The starting design is an antibody Fv against a bacterial hydrogenase maturation protease. Its heavy chain lies across a hydrophobic patch on the target's strands, and both chains close around a neighbouring loop.

Target sequence: MTSNATPFTVQLRSDGYLVLPVSLAQRFFPADTLLAMPRGNELWLLPTRGPGGGGLLLKQRNPAGDRSVLVREVLHDDGPTGDLPAFWDDERGALRVALVPASSMTTQMTTHSFTDIS

Starting design: VH: QVQLLESGAELARPGASVKLSCKASGYAFFTPESQWVRQRPGQGLEWIGAINYIFGYIRYSQKFKGKATLTADTSSSTASMQLSSLASEDSAVYYCARRYAGKDYWGQGTSVTVSS VL: DIQMTQSPSSLSASLGGKVTITCKANQDIRKYLAWYQHKPGKGPRLLIYYTNWLASGISSRFSGSGSGRDYSFSISNLEPEDAATYYCLQEGGSSETFGGGTKLEIK

In silico complex, binder last:
Amino acid sequence: MTSNATPFTVQLRSDGYLVLPVSLAQRFFPADTLLAMPRGNELWLLPTRGPGGGGLLLKQRNPAGDRSVLVREVLHDDGPTGDLPAFWDDERGALRVALVPASSMTTQMTTHSFTDIS
Amino acid sequence: QVQLLESGAELARPGASVKLSCKASGYAFFTPESQWVRQRPGQGLEWIGAINYIFGYIRYSQKFKGKATLTADTSSSTASMQLSSLASEDSAVYYCARRYAGKDYWGQGTSVTVSS
Amino acid sequence: DIQMTQSPSSLSASLGGKVTITCKANQDIRKYLAWYQHKPGKGPRLLIYYTNWLASGISSRFSGSGSGRDYSFSISNLEPEDAATYYCLQEGGSSETFGGGTKLEIK
């Protein structure tokens, strides 16, 4: 995809695990730890430098190296599951995951929609 | 951009307590833990402890358990450290920091002088 | 608390040269190791985290390596502003620990 703020895709499973593709996890979460917090209609994922700060541990999910993290306790509610759009907010140092149904996001997955969120 | 403003220099007597504060500005306070570090004159850096504003956990170096007490007030974006039972070896510059991955933000340092 | 042994405690090197500093932990810290630069009158400056990732805005003249308990940090093409004290920081335990520091002088 291009540098025009093309969104990333993450998967929120019905069992409460958020799955990050290996390329995204290696790029933004190289220490395999993060803090997760809900904010409005988003889940914010902030990379941390180690496990000792209460960070959630990314676990390898498959031989390809995809990562998963349990976020059920952070989200509190049943939200949309499946593929969710996400973008990296460089100013805040966070991957911001949209907690909206994939169908409602498909027509607005353009560069203009996501650059304004930052 | 995050800026950390530490409270002003402290002069204290042995046995007293002081409370240092560290306020973040230009940044939402909902993000990462606040750390405290000191440097005594002529010595290296010492990690004191950390507090996470969102999850409410606190971590201390073993050396500073009982000496330092960390608190935070998310409504004012302020982390605080109380130092108790002060002794001359607690005279130092104390730094607060916020950090994650590849970004660090540090306060200017607060001098604490303990004199009899 | 995890103990960190940093060496050497001081060193002197010429402009344009290269130096290497080491840290050894007394237990496996799983690459959760950062390197800091500290100059008098300023707060510490993060150079490297997670063993070998450069912090934002840090020159590739700084590098790190290691695993398990043994870690190294190097500065290549030394410049006058590299004169400082350097510290490793282990971030793998429930508490964190600075190494004892290395004072670098540029001749």

Numbering runs sequentially along each chain. Heavy-chain CDR-H1 and CDR-H2 cover target L35, M37, W44 and L46, while light-chain CDR-L2 rests against target P30 and A31. Target R49 reaches between the chains, forming salt bridges with heavy-chain D104 and light-chain E91.

All structures and binding outcomes here are computed, not measured.

## Trial 1: Leucine and tyrosine

What does heavy-chain N52L + light-chain E91Y do to the starting design? The pair is predicted to be deleterious and is dropped. Heavy-chain N52 only grazes target L35 and G53, whereas light-chain E91 pairs with target R49. Losing that charge is a plausible cause, but the variant has no reliably predicted placement to inspect.

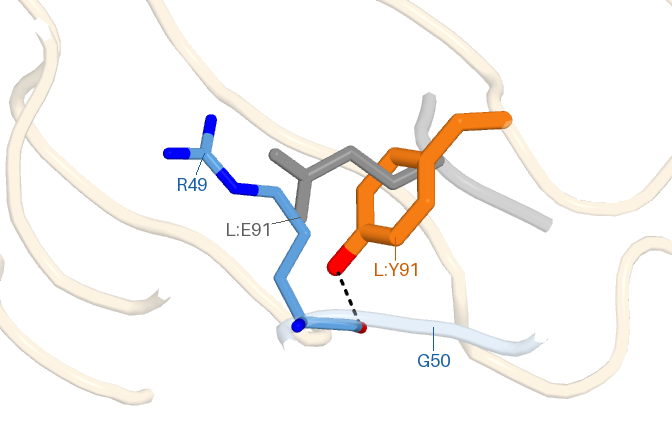
Light-chain E91Y beside target R49 and G50, with the old side chain gray, the new one orange and the target's residues blue. Here and below, any dashes link polar atoms that lie close in one sampled model; the text counts only contacts that most of the models share.

## Trial 2: Two isoleucines

How does heavy-chain R59I + light-chain Y32I fare? It is predicted to be neutral, so the starting design stays. Heavy-chain 59 leaves target G52 and G53 to graze R39, and light-chain 32 trades target A31 and R49 to P51 for F87. The antibody docks differently, so the tie says little about isoleucine in the original site.

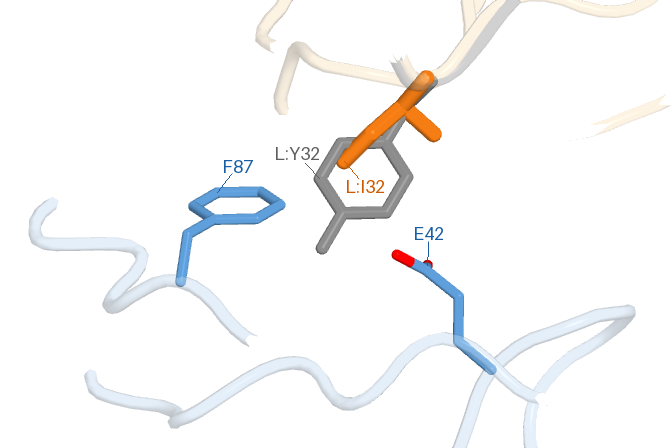
Light-chain Y32I with target E42 and F87, the old binder laid onto the new pose.

## Trial 3: Serine and valine

What about heavy-chain Y27S + R99V? This design is more likely to bind, by the model, and becomes the running best. Heavy-chain R99, in CDR-H3, holds a positive charge close to target R49. Valine keeps the packing without the charge, probably relieving repulsion.

Neither residue at heavy-chain 27 touches the target consistently, though that swap could act indirectly. The pose shifts, with heavy-chain F30 leaving target M37 and meeting R92.

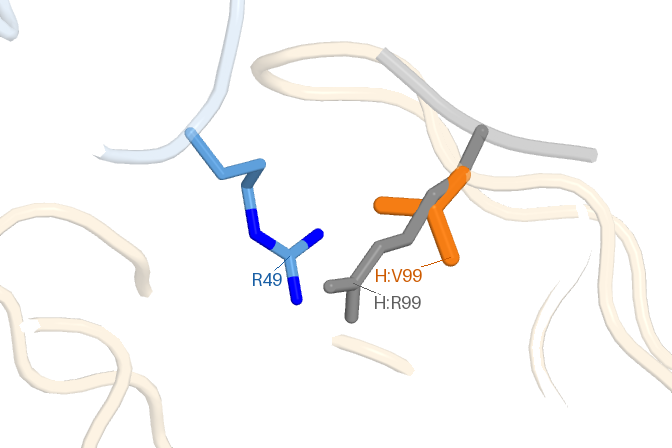
Heavy-chain R99V beside target R49.

## Trial 4: CDR-L2 and CDR-L3

Does light-chain W53I + E96Y make a difference? It is predicted to be beneficial, and both swaps carry forward. Isoleucine rests on target P30 as tryptophan did, while the new tyrosine brushes target G52 where glutamate had no lasting contact. Target A31 passes from light-chain Y32 to Y49, and backbone hydrogen bonds involving target A31 and R49 disappear. These contacts do not readily explain the gain.

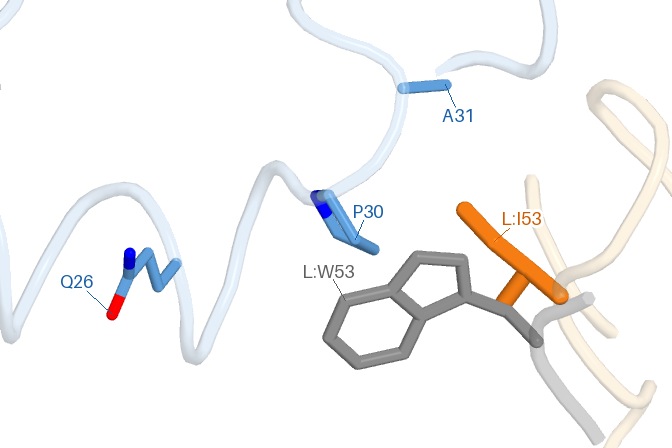
Light-chain W53I with target Q26, P30 and A31.

## Trial 5: Light-chain charges

What follows from light-chain Y32R + E91L? The design is far less likely to bind, by the model, and is discarded. Light-chain Y32 lies against target T33 and R49 to P51; the arginine instead pairs with target D78 in a different pose. Leucine at light-chain 91 loses the salt bridge and finds no stable partner. The more positive surface probably suits target R49 poorly.

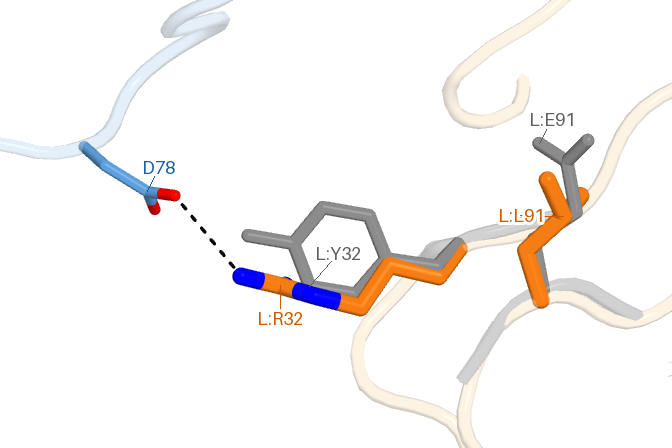
Light-chain Y32R + E91L with target D78, the old binder laid onto the new pose.

## Trial 6: Two aspartates

How does heavy-chain E33D + N52D compare? It is predicted to be deleterious, and the running best stands. Heavy-chain N52 hydrogen-bonds to the backbone of target G53, but aspartate, lacking the amide donor, only skims that residue. Shortening heavy-chain E33 removes its faint contact with the same glycine. The missing hydrogen bond may explain the result, although packing on target R49 and A31 also thins.

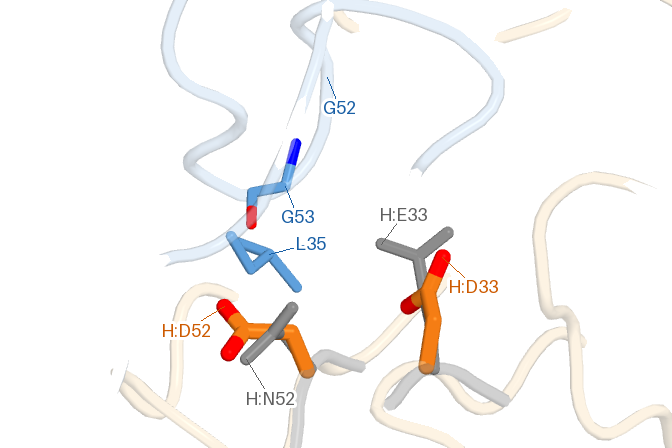
Heavy-chain E33D + N52D with target L35, G52 and G53.

## Trial 7: Exchanging rings

What happens with heavy-chain Y57H + light-chain Y50F? The prediction is neutral, and neither swap is kept. Histidine makes lighter contact with target G53 and G54 than tyrosine does, while phenylalanine keeps target A31 and adds P30. Small losses and gains may cancel.

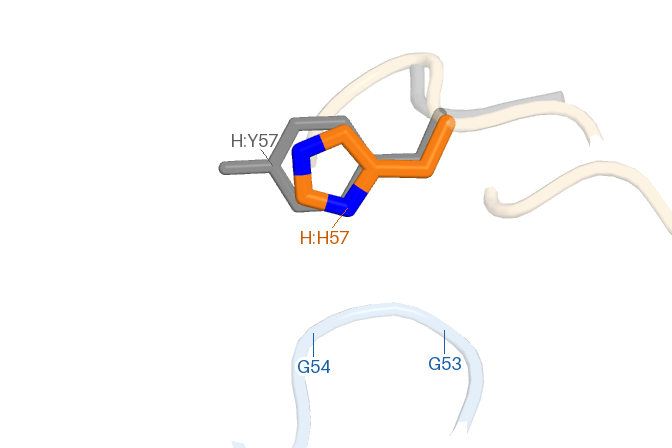
Heavy-chain Y57H beside target G53 and G54.

## Trial 8: Lysine and tryptophan

Where does heavy-chain I54K + light-chain Y50W lead? It is predicted to be strongly deleterious and is set aside. Heavy-chain I54 sits on hydrophobic target L35 and M37. In a shifted pose, lysine meets target M37 and P38 instead, and its charge is probably unwelcome there. The tryptophan still contacts target A31, though its bulk could contribute to the shift.

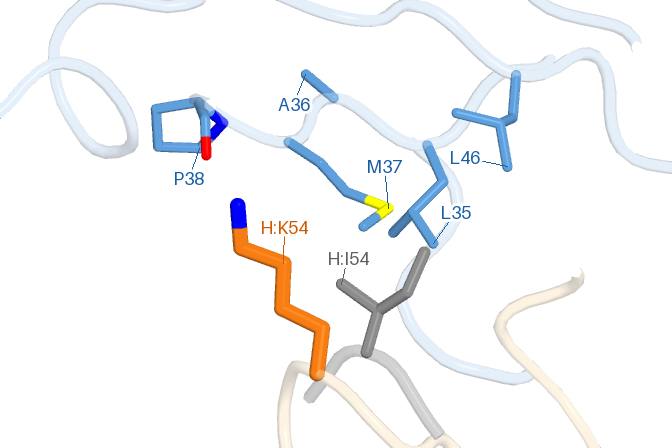
Heavy-chain I54K with target L35, M37, P38 and L46.

## Trial 9: CDR-H3 and CDR-L1

What is the effect of heavy-chain D104Y + light-chain Y32Q? By the model, binding becomes much less likely, so the running best is unchanged. The swaps remove both an acid paired with target R49 and a ring lying along the same loop. The arginine's pocket plausibly suffers, but the predicted complex is too uncertain to show new contacts.

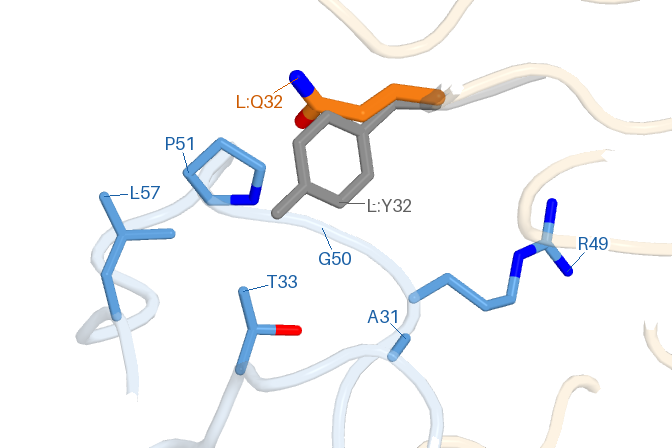
Light-chain Y32Q with target T33, R49, G50 and P51, the variant laid onto the earlier design's pose.

## Trial 10: Leucine and methionine

How about light-chain Y32L + Y50M? This pair is predicted to be strongly deleterious and goes no further. Of the tyrosine's contacts, leucine keeps only target P51, while methionine leaves target A31 and scarcely reaches R49. The pose shifts, and heavy-chain Y57 and R59 lose target G54 and G52, respectively. The broad, flat rings may help seat the antibody in this orientation.

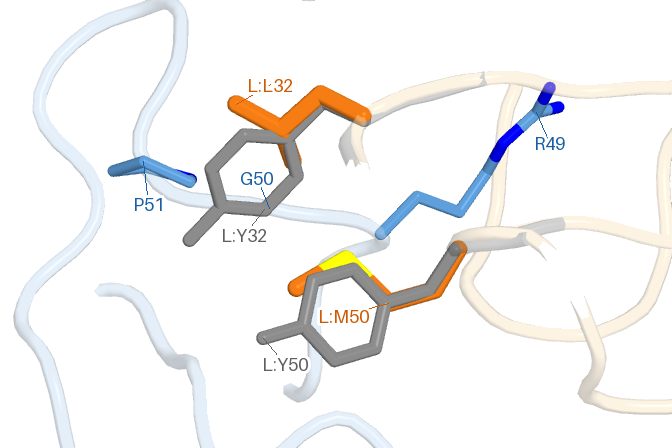
Light-chain Y32L + Y50M with target R49, G50 and P51, the old binder laid onto the new pose.

## Trial 11: Heavy-chain aromatics

What comes of heavy-chain F30L + Y100T? It is predicted to be beneficial and gives the new running best. Where heavy-chain F30 touches only target R92, leucine also nestles against W44 and L46, and its backbone hydrogen-bonds to that of R92. Threonine gives up the tyrosine's contacts with target P47 and G93 and just grazes R49.

As the pose shifts, heavy-chain A28 meets target E91, and heavy-chain F29 gains a backbone hydrogen bond to it. The smaller side chains may let CDR-H1 settle closer, but neither swap can be credited alone.

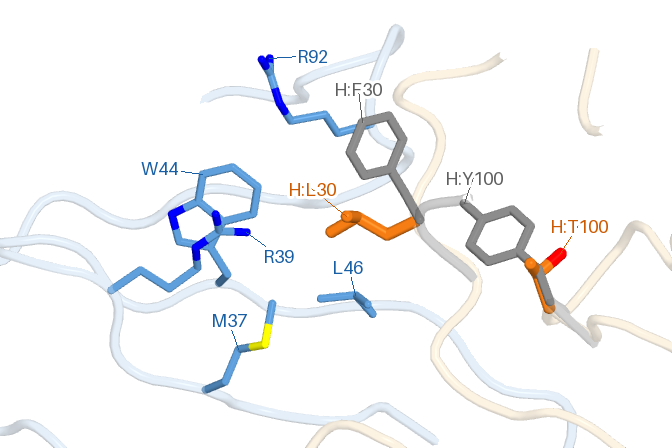
Heavy-chain F30L + Y100T with target W44, L46 and R92, the old binder laid onto the new pose.

## Trial 12: Arginine and tyrosine

Does light-chain I53R + E91Y change the outlook? The variant is less likely to bind, by the model, and is not kept. Arginine replaces packing on target P30 with a hydrogen bond to its backbone. Tyrosine lies against target R49 and G50 and bonds to the R49 backbone, but the salt bridge is gone, and light-chain Y32 loses target T33 and R49. The new bonds apparently do not cover those losses.

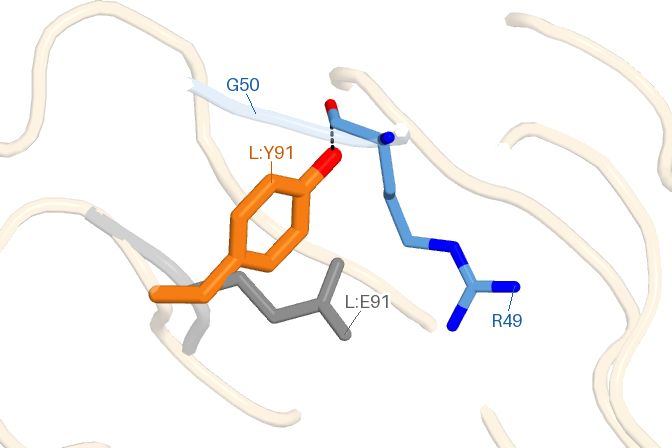
Light-chain E91Y with target R49 and G50.

## Trial 13: Asparagine and valine

How does heavy-chain A28N + I54V turn out? It is predicted to be neutral, leaving the running best in place. Asparagine adds a hydrogen bond to target E91, which alanine simply touches. The shorter valine keeps target M37 but loses L35, so the two effects may offset each other.

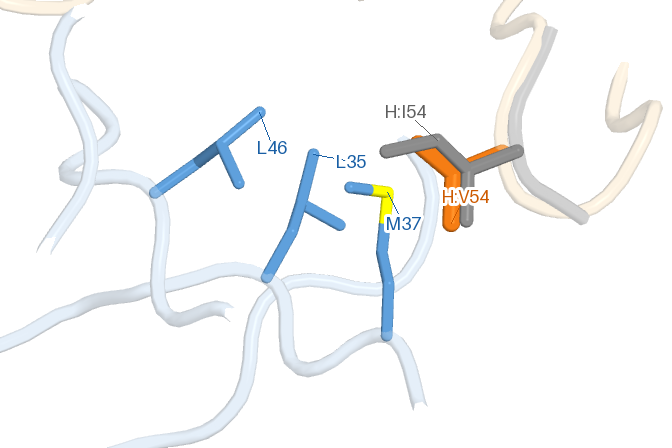
Heavy-chain I54V with target L35, M37 and L46.

## Trial 14: CDR-H3 and CDR-L3

What does heavy-chain A101V + light-chain E91Y bring? The predicted effect is strongly deleterious, and the pair is dropped. Valine keeps alanine's contacts with target P47 and T48 and adds a backbone hydrogen bond to R49. Tyrosine again exchanges a salt bridge for packing on target R49 and G50. The pose also shifts, breaking the contacts of heavy-chain A28 and F29 with target E91, which may compound the lost charge.

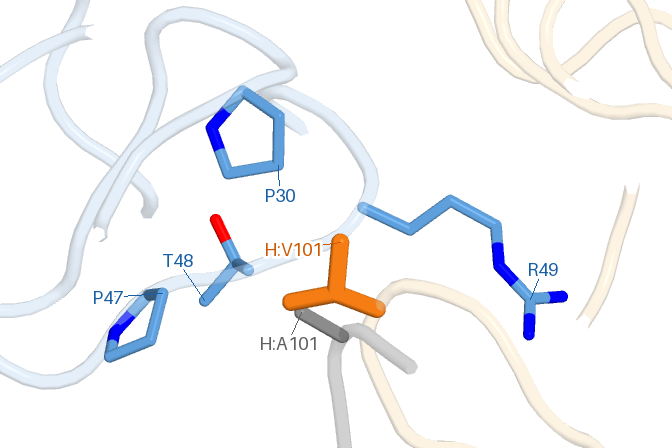
Heavy-chain A101V with target P30, P47, T48 and R49.

## Trial 15: An isomer and a proline

What does the model make of heavy-chain L30I + light-chain S94P? The variant is about as likely to bind as the running best, which stays. Isoleucine reproduces leucine's contacts with target W44, L46 and R92, including the backbone hydrogen bond. Neither serine nor proline at light-chain 94 engages the target consistently.

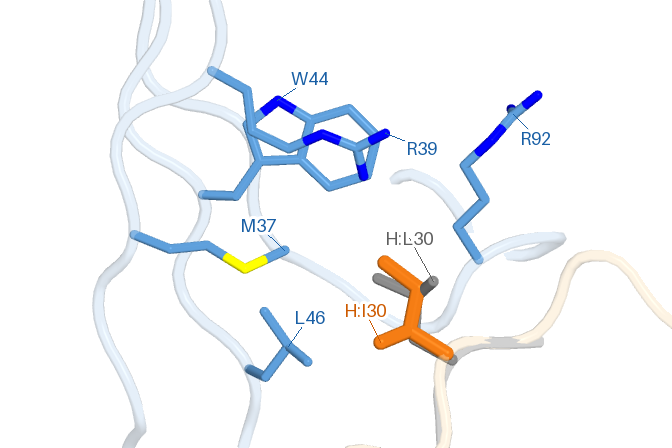
Heavy-chain L30I with target W44, L46 and R92.

## What this target wants

The overall best comes from trial 11 and carries heavy-chain Y27S + F30L + R99V + Y100T and light-chain W53I + E96Y. By the model, it is far more likely to bind than the start, and its interface is confidently predicted.

Final design: VH: QVQLLESGAELARPGASVKLSCKASGSAFLTPESQWVRQRPGQGLEWIGAINYIFGYIRYSQKFKGKATLTADTSSSTASMQLSSLASEDSAVYYCARVTAGKDYWGQGTSVTVSS VL: DIQMTQSPSSLSASLGGKVTITCKANQDIRKYLAWYQHKPGKGPRLLIYYTNILASGISSRFSGSGSGRDYSFSISNLEPEDAATYYCLQEGGSSYTFGGGTKLEIK

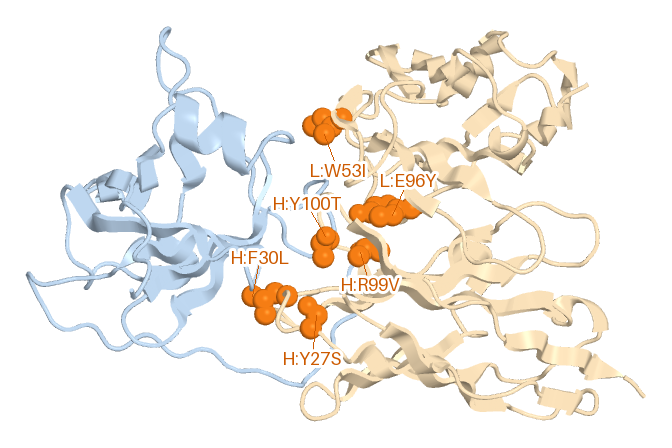
The whole final complex, with the target pale blue, the binder pale orange and side chains that differ from the start as orange spheres.

Because the swaps come in pairs, preferences at single positions are inferences. Above all, the predictions favor an acidic, tyrosine-lined pocket for target R49: heavy-chain D104 and light-chain E91 for salt bridges, light-chain Y36 for a hydrogen bond, and light-chain Y32 and Y49 for packing. An uncharged residue appears preferable at nearby heavy-chain 99.

On the target's strands, they favor aliphatic side chains: leucine or isoleucine at heavy-chain 30 against target W44 and L46, and isoleucine or valine at heavy-chain 54 against target M37. The target's loops offer backbone hydrogen bonds, from E91 and R92 to the CDR-H1 backbone and from G53 to the amide of heavy-chain N52.

The predictions argue against removing either acid from the pocket, or placing a charge at heavy-chain 52 or 54. They also favor keeping light-chain Y32, since every variant without it fares far worse except one that ties by docking differently.